# Nanobody mutations at the interface with a Paenibacillus DUF3889 protein

## The starting design

The target was a DUF3889 domain-containing protein from an unclassified Paenibacillus, and the binder was a 116-residue nanobody (VHH). All structures and binding changes described here were computed, not measured.

Target sequence: MYTLLDYKYIGKSNVAPGVVQQQFRFWVKKDGAEFPLIVSIRYDPVTEKVFTILMEQENRGTLRIL

Starting nanobody: EVQLVESGGGLVQAGGSLRLSCAASGSISEILEMGWYRQAPGKQRVVVASITNGGRTKYSNSVKGRFTISRDNAKNTVYLQMNSLKPEDTAVYYCWLFHILGKDYWGQGTQVTVSS

This is the structural model for those sequences.
């Protein structure tokens, strides 16, 4: 389980009709280690339904879909 | 559709204390950070203190050592304990919430007045 220590907003973009992507850099703690993740959230901007959340560790890619 | 309900403001003598509370309700999943801003007459709204979902706190230099922010994640409530209050702390204090979808939410504000 990840504990969120801090975050920084990277940006937002339209990636397809009806799909917006928000991106953050998170600083997290897991199993005693602290490290950055790039978190990408794709969602419907009208309904605010989240389609996917992709998390990638910056020193390597790690995919997790909610 | 997040609602923020503030309480605890008022009039206090210099050197006194107040505790502000802000409860969040509505579509409150995935809150990244909550906190307090203040706006003095004729000034811009500025950050006072904030706390992340993971409990990391930040304070403006003008309130460090006097103010303490805390949160109760189960109640989605943030508190600001304000000690050693000074006339320059007089302002409208706004609860603030930042959601993972990049949206800011603000309370209606609560007046804090510190008399000398």
């Amino acid at each position: 389980m990840y504990t969120l220590l801090d975050y920084k907003y990277i940006g937002k973009s339209n990636v397809a009709p009806g799909v917006v992507q928000q991106q953050f850099r998170f600083w997290v703690k897991k199993d005693g280690a602290e490290f950055p993740l790039i978190v990408s959230i794709r969602y419907d901007p009208v309904t605010e339904k989240v389609f996917t959340i992709l998390m990638e560790q910056e020193n390597r890619g790690t995919l997790r879909i909610l | 559709e997040v609602q923020l309900v503030e309480s605890g403001g008022g009039l206090v003598q210099a050197g006194g204390s107040l505790r502000l509370s802000c409860a969040a309700s509505g579509s409150i999943s995935e809150i990244l950070e909550m906190g307090w801003y203040r706006q003095a007459p004729g000034k811009q709204r500025v950050v006072v203190a904030s706390i992340t979902n993971g409990g990391r706190t930040k304070y403006s230099n003008s309130v460090k050592g006097r103010f303490t922010i805390s949160r109760d994640n189960a109640k989605n409530t943030v508190y600001l304990q304000m000690n050693s209050l000074k006339p320059e702390d007089t302002a409208v204090y706004y609860c603030w919430l930042f959601h993972i979808l990049g949206k800011d939410y603000w309370g209606q504000g609560t007046q804090v007045t510190v008399s000398s």

The starting nanobody could not be placed reliably on the target, so none of its contacts could be assigned. It served as the first lead, and each variant was built on the current lead and compared with it. All mutations were in the nanobody, and residues are numbered sequentially along each chain, not by an antibody scheme.

## CDR3 residues 101 to 103

The first variant changed Leu101 to Pro and Gly102 to Arg, both in CDR3. When these mutations were introduced, predicted binding declined. The position of the nanobody remained uncertain, so contacts offered no explanation.

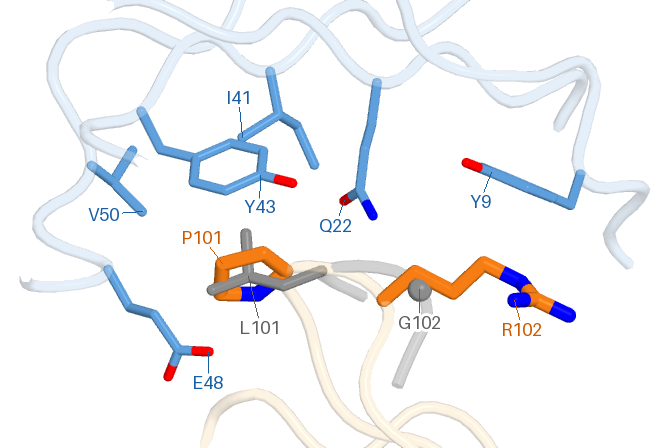
Leu101 to Pro and Gly102 to Arg near target Tyr9, Gln22 and Tyr43, with old side chains in gray, new ones in orange and target residues in blue. In every panel, a dashed line is a polar contact in that particular model; some don't hold up in repeat predictions, and the text doesn't count them.

Gly102, with no assigned partner, was next changed to Ala alone. This variant was predicted to be a stronger binder and became the current lead. The complex now had a defined arrangement, with Ala102 against target Tyr9. The added methyl group probably supplied a small nonpolar contact while restricting a flexible loop.

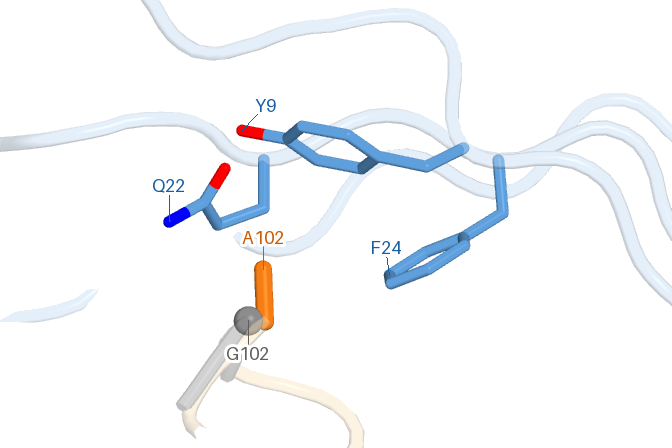
Gly102 to Ala, with target Tyr9, Gln22 and Phe24.

Leu101, which lay against target Tyr43 and Glu48 and formed a backbone hydrogen bond to target Gln22, was changed to Val. Once this mutation was made, the modelled interaction was undermined. Val101 kept the hydrogen bond and the Tyr43 contact but no longer reached Glu48. The shorter, β-branched side chain may have filled the site less well.

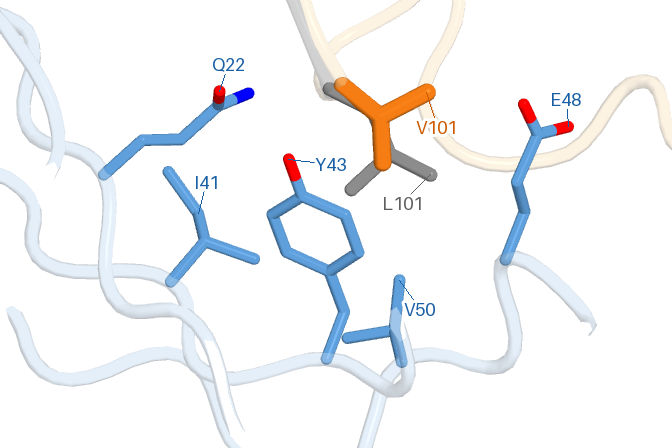
Leu101 to Val, with target Gln22, Tyr43 and Glu48.

Ala102 to Gly was combined with Lys103 to Thr. Ala102 had touched target Tyr9, and Lys103 had rested on target Glu48 in a salt bridge. The pair greatly weakened predicted binding, and the nanobody could no longer be placed reliably. Loss of the methyl group, the positive charge or both may have been responsible.

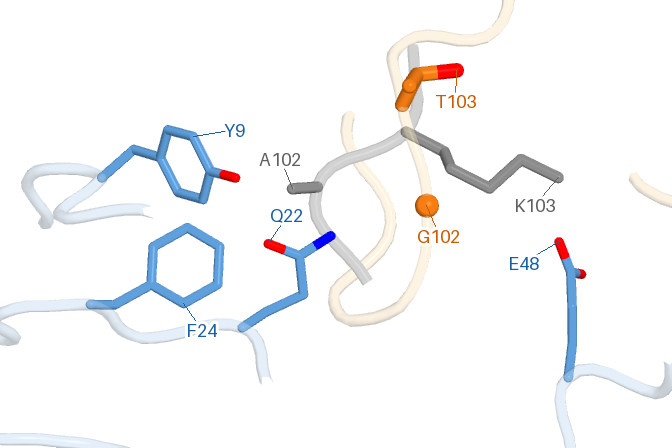
Ala102 to Gly and Lys103 to Thr, laid onto the earlier pose, with target Tyr9, Gln22 and Glu48.

## The target's aromatic face and its margins

Leu32 to Arg in CDR1 was paired with Thr52 to Ile in CDR2. Leu32 had nestled among target Leu4, Tyr7, Phe24 and Phe26, while Thr52 had hydrogen-bonded to the backbone of target Leu4. The computed binding was much weaker than that of the current lead, and no dependable arrangement emerged. Burying a charged Arg in that hydrophobic cluster was a plausible cause, although the mutations were not separated.

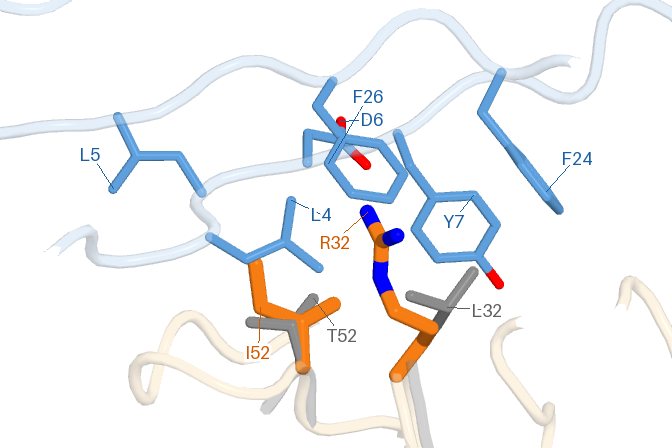
Leu32 to Arg and Thr52 to Ile, laid onto the earlier pose, with target Leu4, Tyr7, Phe24 and Phe26.

His99, which only grazed target Phe24, was changed to Asp, and Lys103, the partner of target Glu48, to Arg. When both were introduced, predicted binding improved, and this variant became the current lead. Asp99 remained peripheral and Arg103 kept the salt bridge, while neither residue 103 nor Leu101 lay closely against Glu48 any longer. These contacts did not explain the gain, and neither mutation could be credited alone.

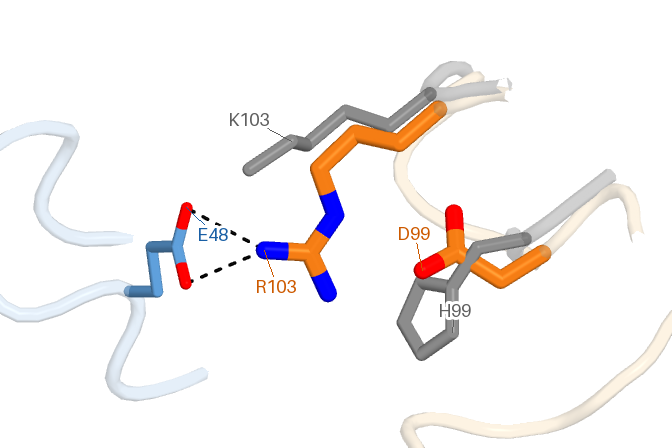
Lys103 to Arg and His99 to Asp, with target Glu48.

The next variant changed Asp99 to Asn and Ala102 to Gly. Asp99 had brushed target Phe24, and Ala102 now sat against target Tyr9 and Gln22. This variant was predicted to be a far weaker binder. Asn99 stayed marginal, while Gly102 lost Tyr9 and only skimmed Gln22 and Phe24. The result was consistent with a need for the Ala methyl group, though removing the charge at position 99 may also have mattered.

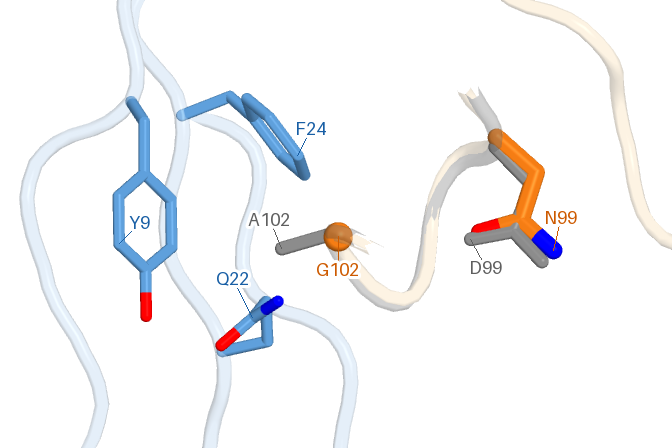
Ala102 to Gly and Asp99 to Asn, with target Tyr9, Gln22 and Phe24.

Leu32, still surrounded by target Leu4, Tyr7, Phe24 and Phe26, was changed to Phe. Once this mutation was made, the modelled interaction was severely undermined and the nanobody's placement became uncertain. Hydrophobicity alone was apparently insufficient, and the rigid ring was probably too bulky for a space that accommodated Leu.

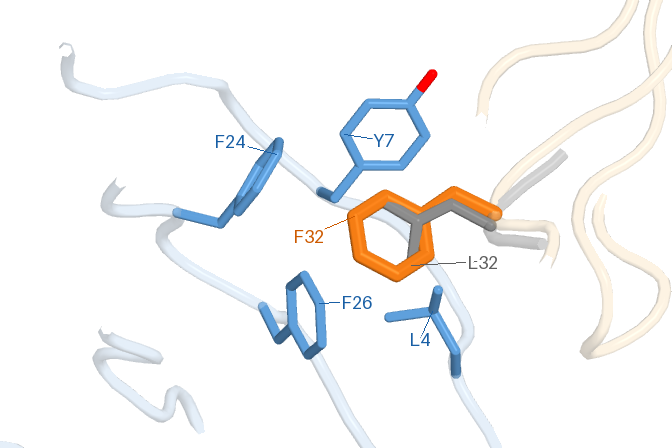
Leu32 to Phe, with target Leu4, Tyr7, Phe24 and Phe26.

## The N-terminal strand and the Tyr9 site

In CDR2, Gly54 to Thr was combined with Arg56 to Ile. Gly54 had lightly touched target Thr3 and Leu4, and Arg56 had lain against target Leu5. These mutations greatly weakened predicted binding. Thr54 nevertheless contacted Leu4 and hydrogen-bonded to its backbone, and Ile56 retained Leu5, so the contacts did not account for the loss. The loop may have needed the flexibility of Gly, or a positive charge near target Asp6.

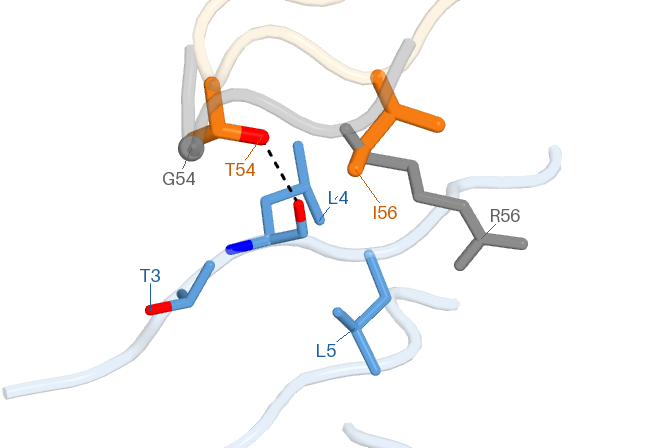
Arg56 to Ile and Gly54 to Thr, with target Thr3, Leu4 and Leu5.

Ala102, seated against target Tyr9 and Gln22, was changed to Thr. The computed binding was weaker than that of the current lead. Thr102 contacted Tyr9 and Phe24 and hydrogen-bonded to Gln22. Nanobody Ile100 gained contact with target Phe24 and Arg103 settled against target Glu48, but nanobody Phe98 lost Phe24. The larger side chain seemed to shift its neighbors, at a cost the new hydrogen bond did not repay.

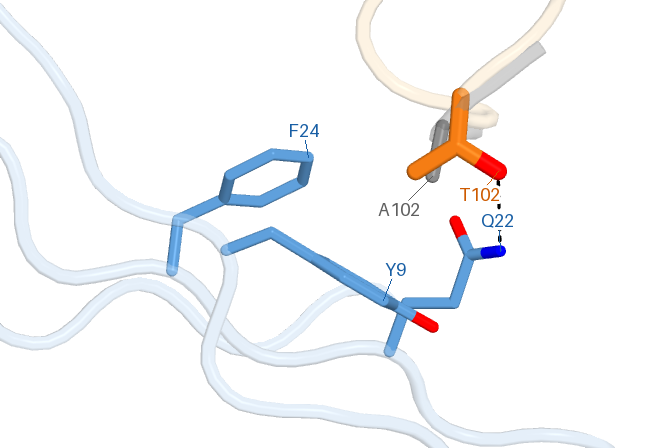
Ala102 to Thr, with target Tyr9, Gln22 and Phe24.

Thr52, by then only brushing target Leu4 and Leu5, was changed to His, and Lys58, which formed a salt bridge with target Asp6, to Arg. When these mutations were introduced, predicted binding declined. His52 lay against target Leu5 and Tyr7 and hydrogen-bonded to the Leu5 backbone, and Arg58 preserved the salt bridge. The added contacts gave no clear reason for the decline.

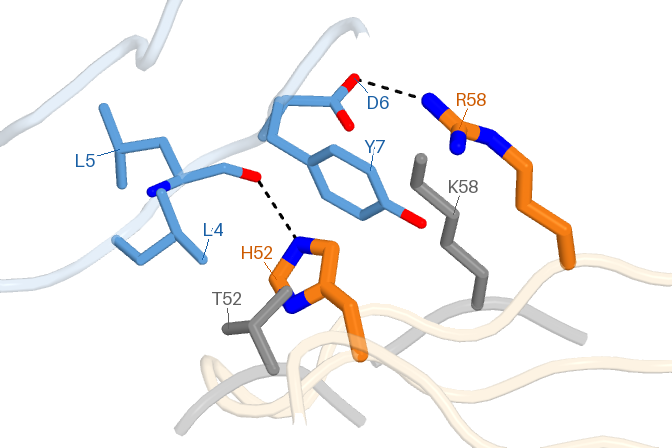
Thr52 to His and Lys58 to Arg, with target Leu5, Asp6 and Tyr7.

Thr52 to Ile was then paired with Arg103 to Lys, replacing the light contact with target Leu4 and Leu5 and the side chain bridging to target Glu48. This variant was predicted to be a far stronger binder and became the current lead. Ile52 fitted against target Leu4 and Asp6, Lys103 kept the salt bridge, and both Lys103 and Leu101 again lay against Glu48. Nanobody Lys58 lost its bridge to Asp6.

Closer nonpolar contact at either site could have contributed. The result also suggested that Arg32 had been the main liability in the earlier variant containing Ile52.

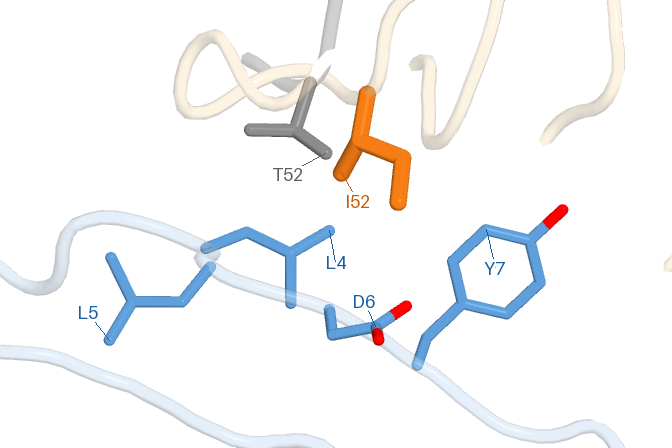
Thr52 to Ile, with target Leu4, Leu5, Asp6 and Tyr7.

## CDR3 and CDR2 across the binding face

Asp99, still at the fringe of target Phe24, was changed to Leu. Once this mutation was made, the modelled interaction was sharply undermined. Leu99 made the same marginal contact, which left the loss unexplained. Asp may have acted indirectly, through loop shape or charge.

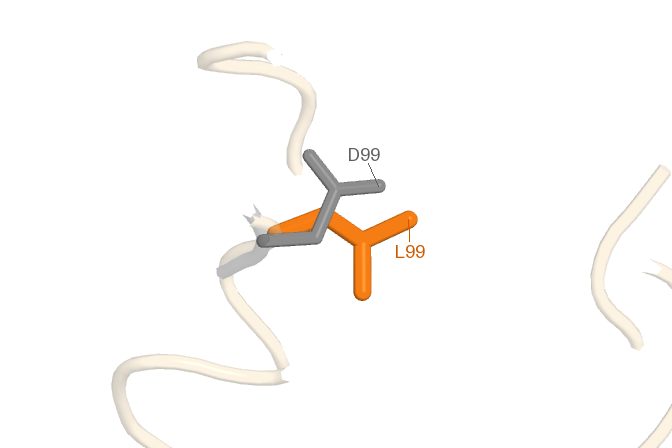
Asp99 to Leu, with no target residue close enough to be drawn.

Ile52 to Met was combined with Leu101 to Phe. Ile52 had contacted target Leu4 and Asp6, while Leu101 had lain against target Tyr43 and Glu48 with its backbone bonded to target Gln22. The pair greatly weakened predicted binding. Met52 exchanged Leu4 for Tyr7, and Phe101 kept the Leu contacts and added target Val50. Nanobody Lys58 regained Asp6, but Ala102 lost Gln22 and Lys103 no longer rested on Glu48. The ring may have displaced its neighbors, or Met may have fitted the strand poorly.

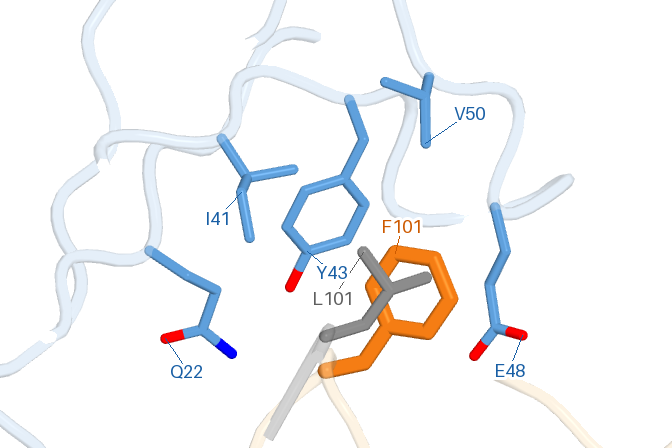
Leu101 to Phe, with target Gln22, Tyr43, Glu48 and Val50.

Ile52, against target Leu4 and Asp6, was next changed to Leu, and Ala102, against target Tyr9 and Gln22, to Pro. The computed binding fell far below that of the current lead. Like Met, Leu52 exchanged Leu4 for Tyr7. Pro102 kept the Ala contacts and Ile100 gained target Phe24, but Leu101 lost its hydrogen bond to Gln22 and Lys103 its close fit against Glu48. Distortion of the CDR3 backbone by Pro and the loss of Leu4 were both possible causes.

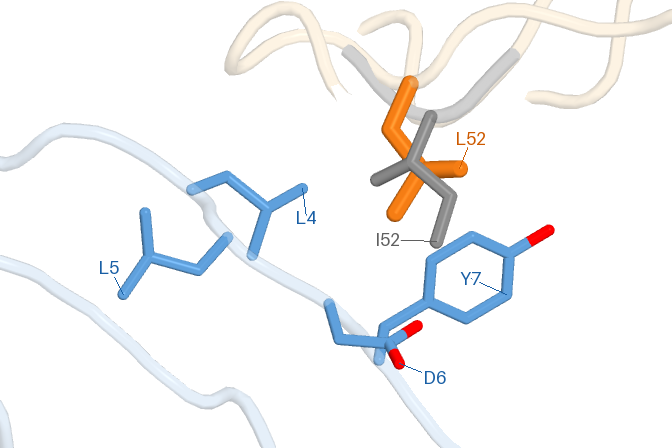
Ile52 to Leu, with target Leu4, Asp6 and Tyr7.

Arg56, now in a salt bridge with target Asp6, was changed to His, and Phe98, which lay on target Tyr7 and Phe24, to Trp. When these mutations were introduced, predicted binding declined steeply. His56 only grazed target Leu5, and Lys58 took over the bridge to Asp6. Trp98 kept the Phe contacts and reached target Tyr9. The substitute bridge may have been inferior, or the indole may have crowded the aromatic face.

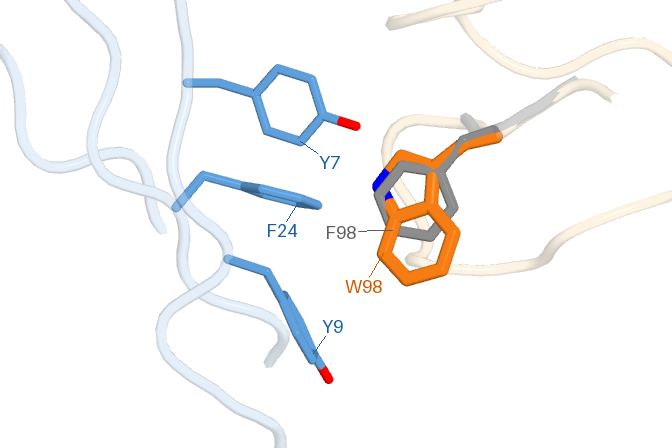
Phe98 to Trp, with target Tyr7, Tyr9 and Phe24.

## Contacts around target Tyr7 and Leu4

Glu33 to Pro in CDR1 was paired with Gly54 to Tyr. Glu33 had rested on target Tyr7 and hydrogen-bonded to it, while Gly54 had formed a backbone-to-backbone hydrogen bond with target Leu4. This variant was predicted to be a far weaker binder and had no reliable placement. Pro could not supply the side-chain hydrogen bond, and Tyr may have been too large for so close an approach to the strand.

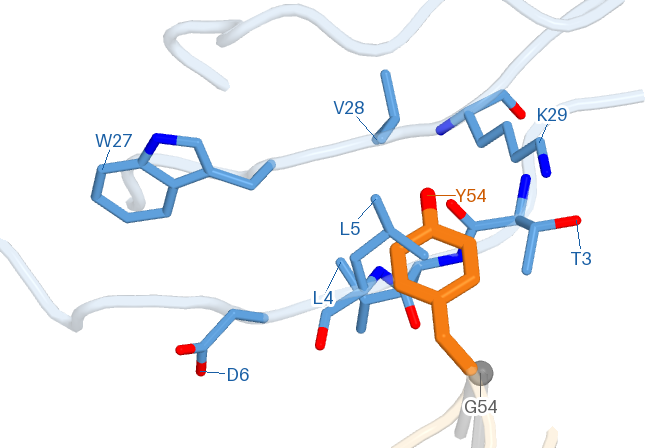
Gly54 to Tyr, laid onto the earlier pose, with target Thr3, Leu4, Trp27 and Lys29.

Glu33, the hydrogen-bond partner of target Tyr7, was then changed to Lys alone. Once this mutation was made, the modelled interaction was undermined. Lys33 still lay against the ring but made no hydrogen bond, suggesting that the Tyr7 hydroxyl favored an acceptor such as the Glu carboxylate.

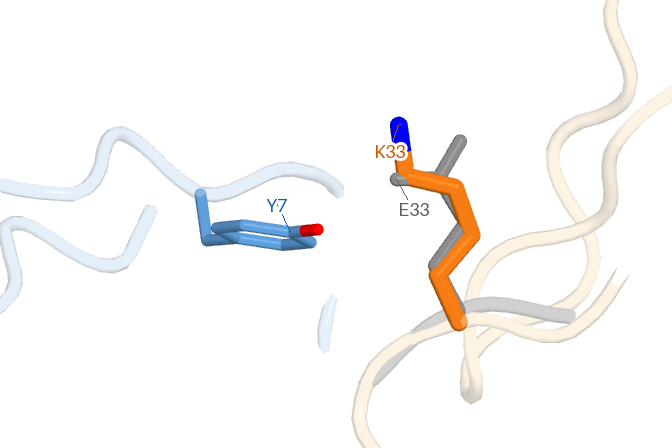
Glu33 to Lys, with target Tyr7.

Asn53 to Ile was combined with Asp99 to Arg. Asn53 had contacted target Leu4, and Asp99 had skimmed target Phe24. These mutations greatly weakened predicted binding. Ile53 kept Leu4 and Arg99 formed a salt bridge with target Glu48, but Ala102 lost Gln22. Arg99 may have disturbed CDR3 by competing with Lys103 for Glu48, although Ile53 could also have strained CDR2.

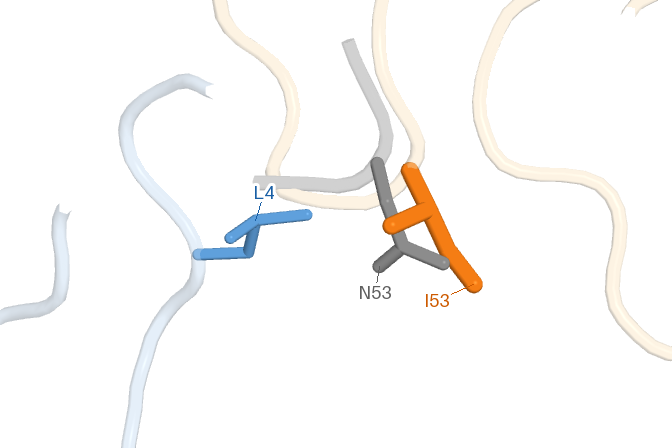
Asn53 to Ile, with target Leu4.

## The resulting interface

The best design overall carried Thr52 to Ile, His99 to Asp and Gly102 to Ala, with Lys restored at position 103. It was predicted to bind far better than the starting nanobody, and its interface was modelled with confidence.

Final nanobody: EVQLVESGGGLVQAGGSLRLSCAASGSISEILEMGWYRQAPGKQRVVVASIINGGRTKYSNSVKGRFTISRDNAKNTVYLQMNSLKPEDTAVYYCWLFDILAKDYWGQGTQVTVSS

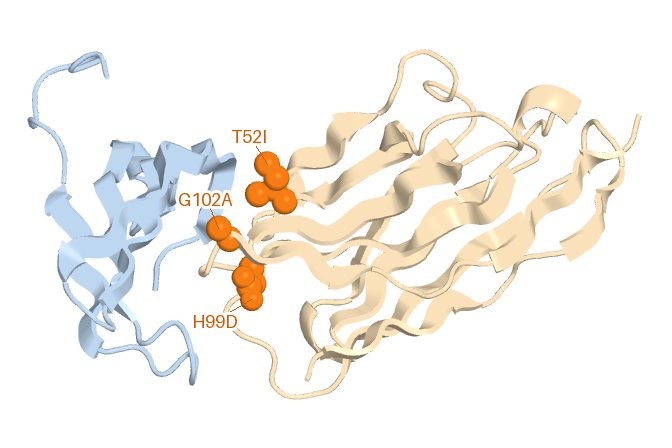
The final complex, with the target in pale blue, the nanobody in pale orange and side chains that differ from the start as orange spheres.

The predictions favored closely fitted hydrophobic side chains on the target's strand face. Nanobody Leu32 occupied the cluster of target Leu4, Tyr7, Phe24 and Phe26, with Phe98 on target Tyr7 and Phe24, and the unvaried Ile100 on target Phe26 and Ile41. Leu101 suited target Tyr43 and Glu48 while bonding through its backbone to target Gln22. Beside target Tyr9, position 102 did best with Ala, since Gly appeared too small and Thr too large.

Along the target's N-terminal strand, the favored combination was Ile52, Asn53 and Gly54 against target Leu4, although these were varied only in pairs with other positions. The favored polar partners were Glu33 for target Tyr7, Arg56 for target Asp6 and Lys103 for target Glu48. Asp was preferred at position 99 despite its minimal contact.

The predictions argued against Phe or a buried charge at position 32, Lys at 33, Leu at 99 and Val at 101. Every variant that introduced Pro or replaced Gly54 also fared worse, though always with a second mutation. Larger side chains often added contacts while predicted binding fell, so the computed preference was for a close fit that left neighboring interactions intact.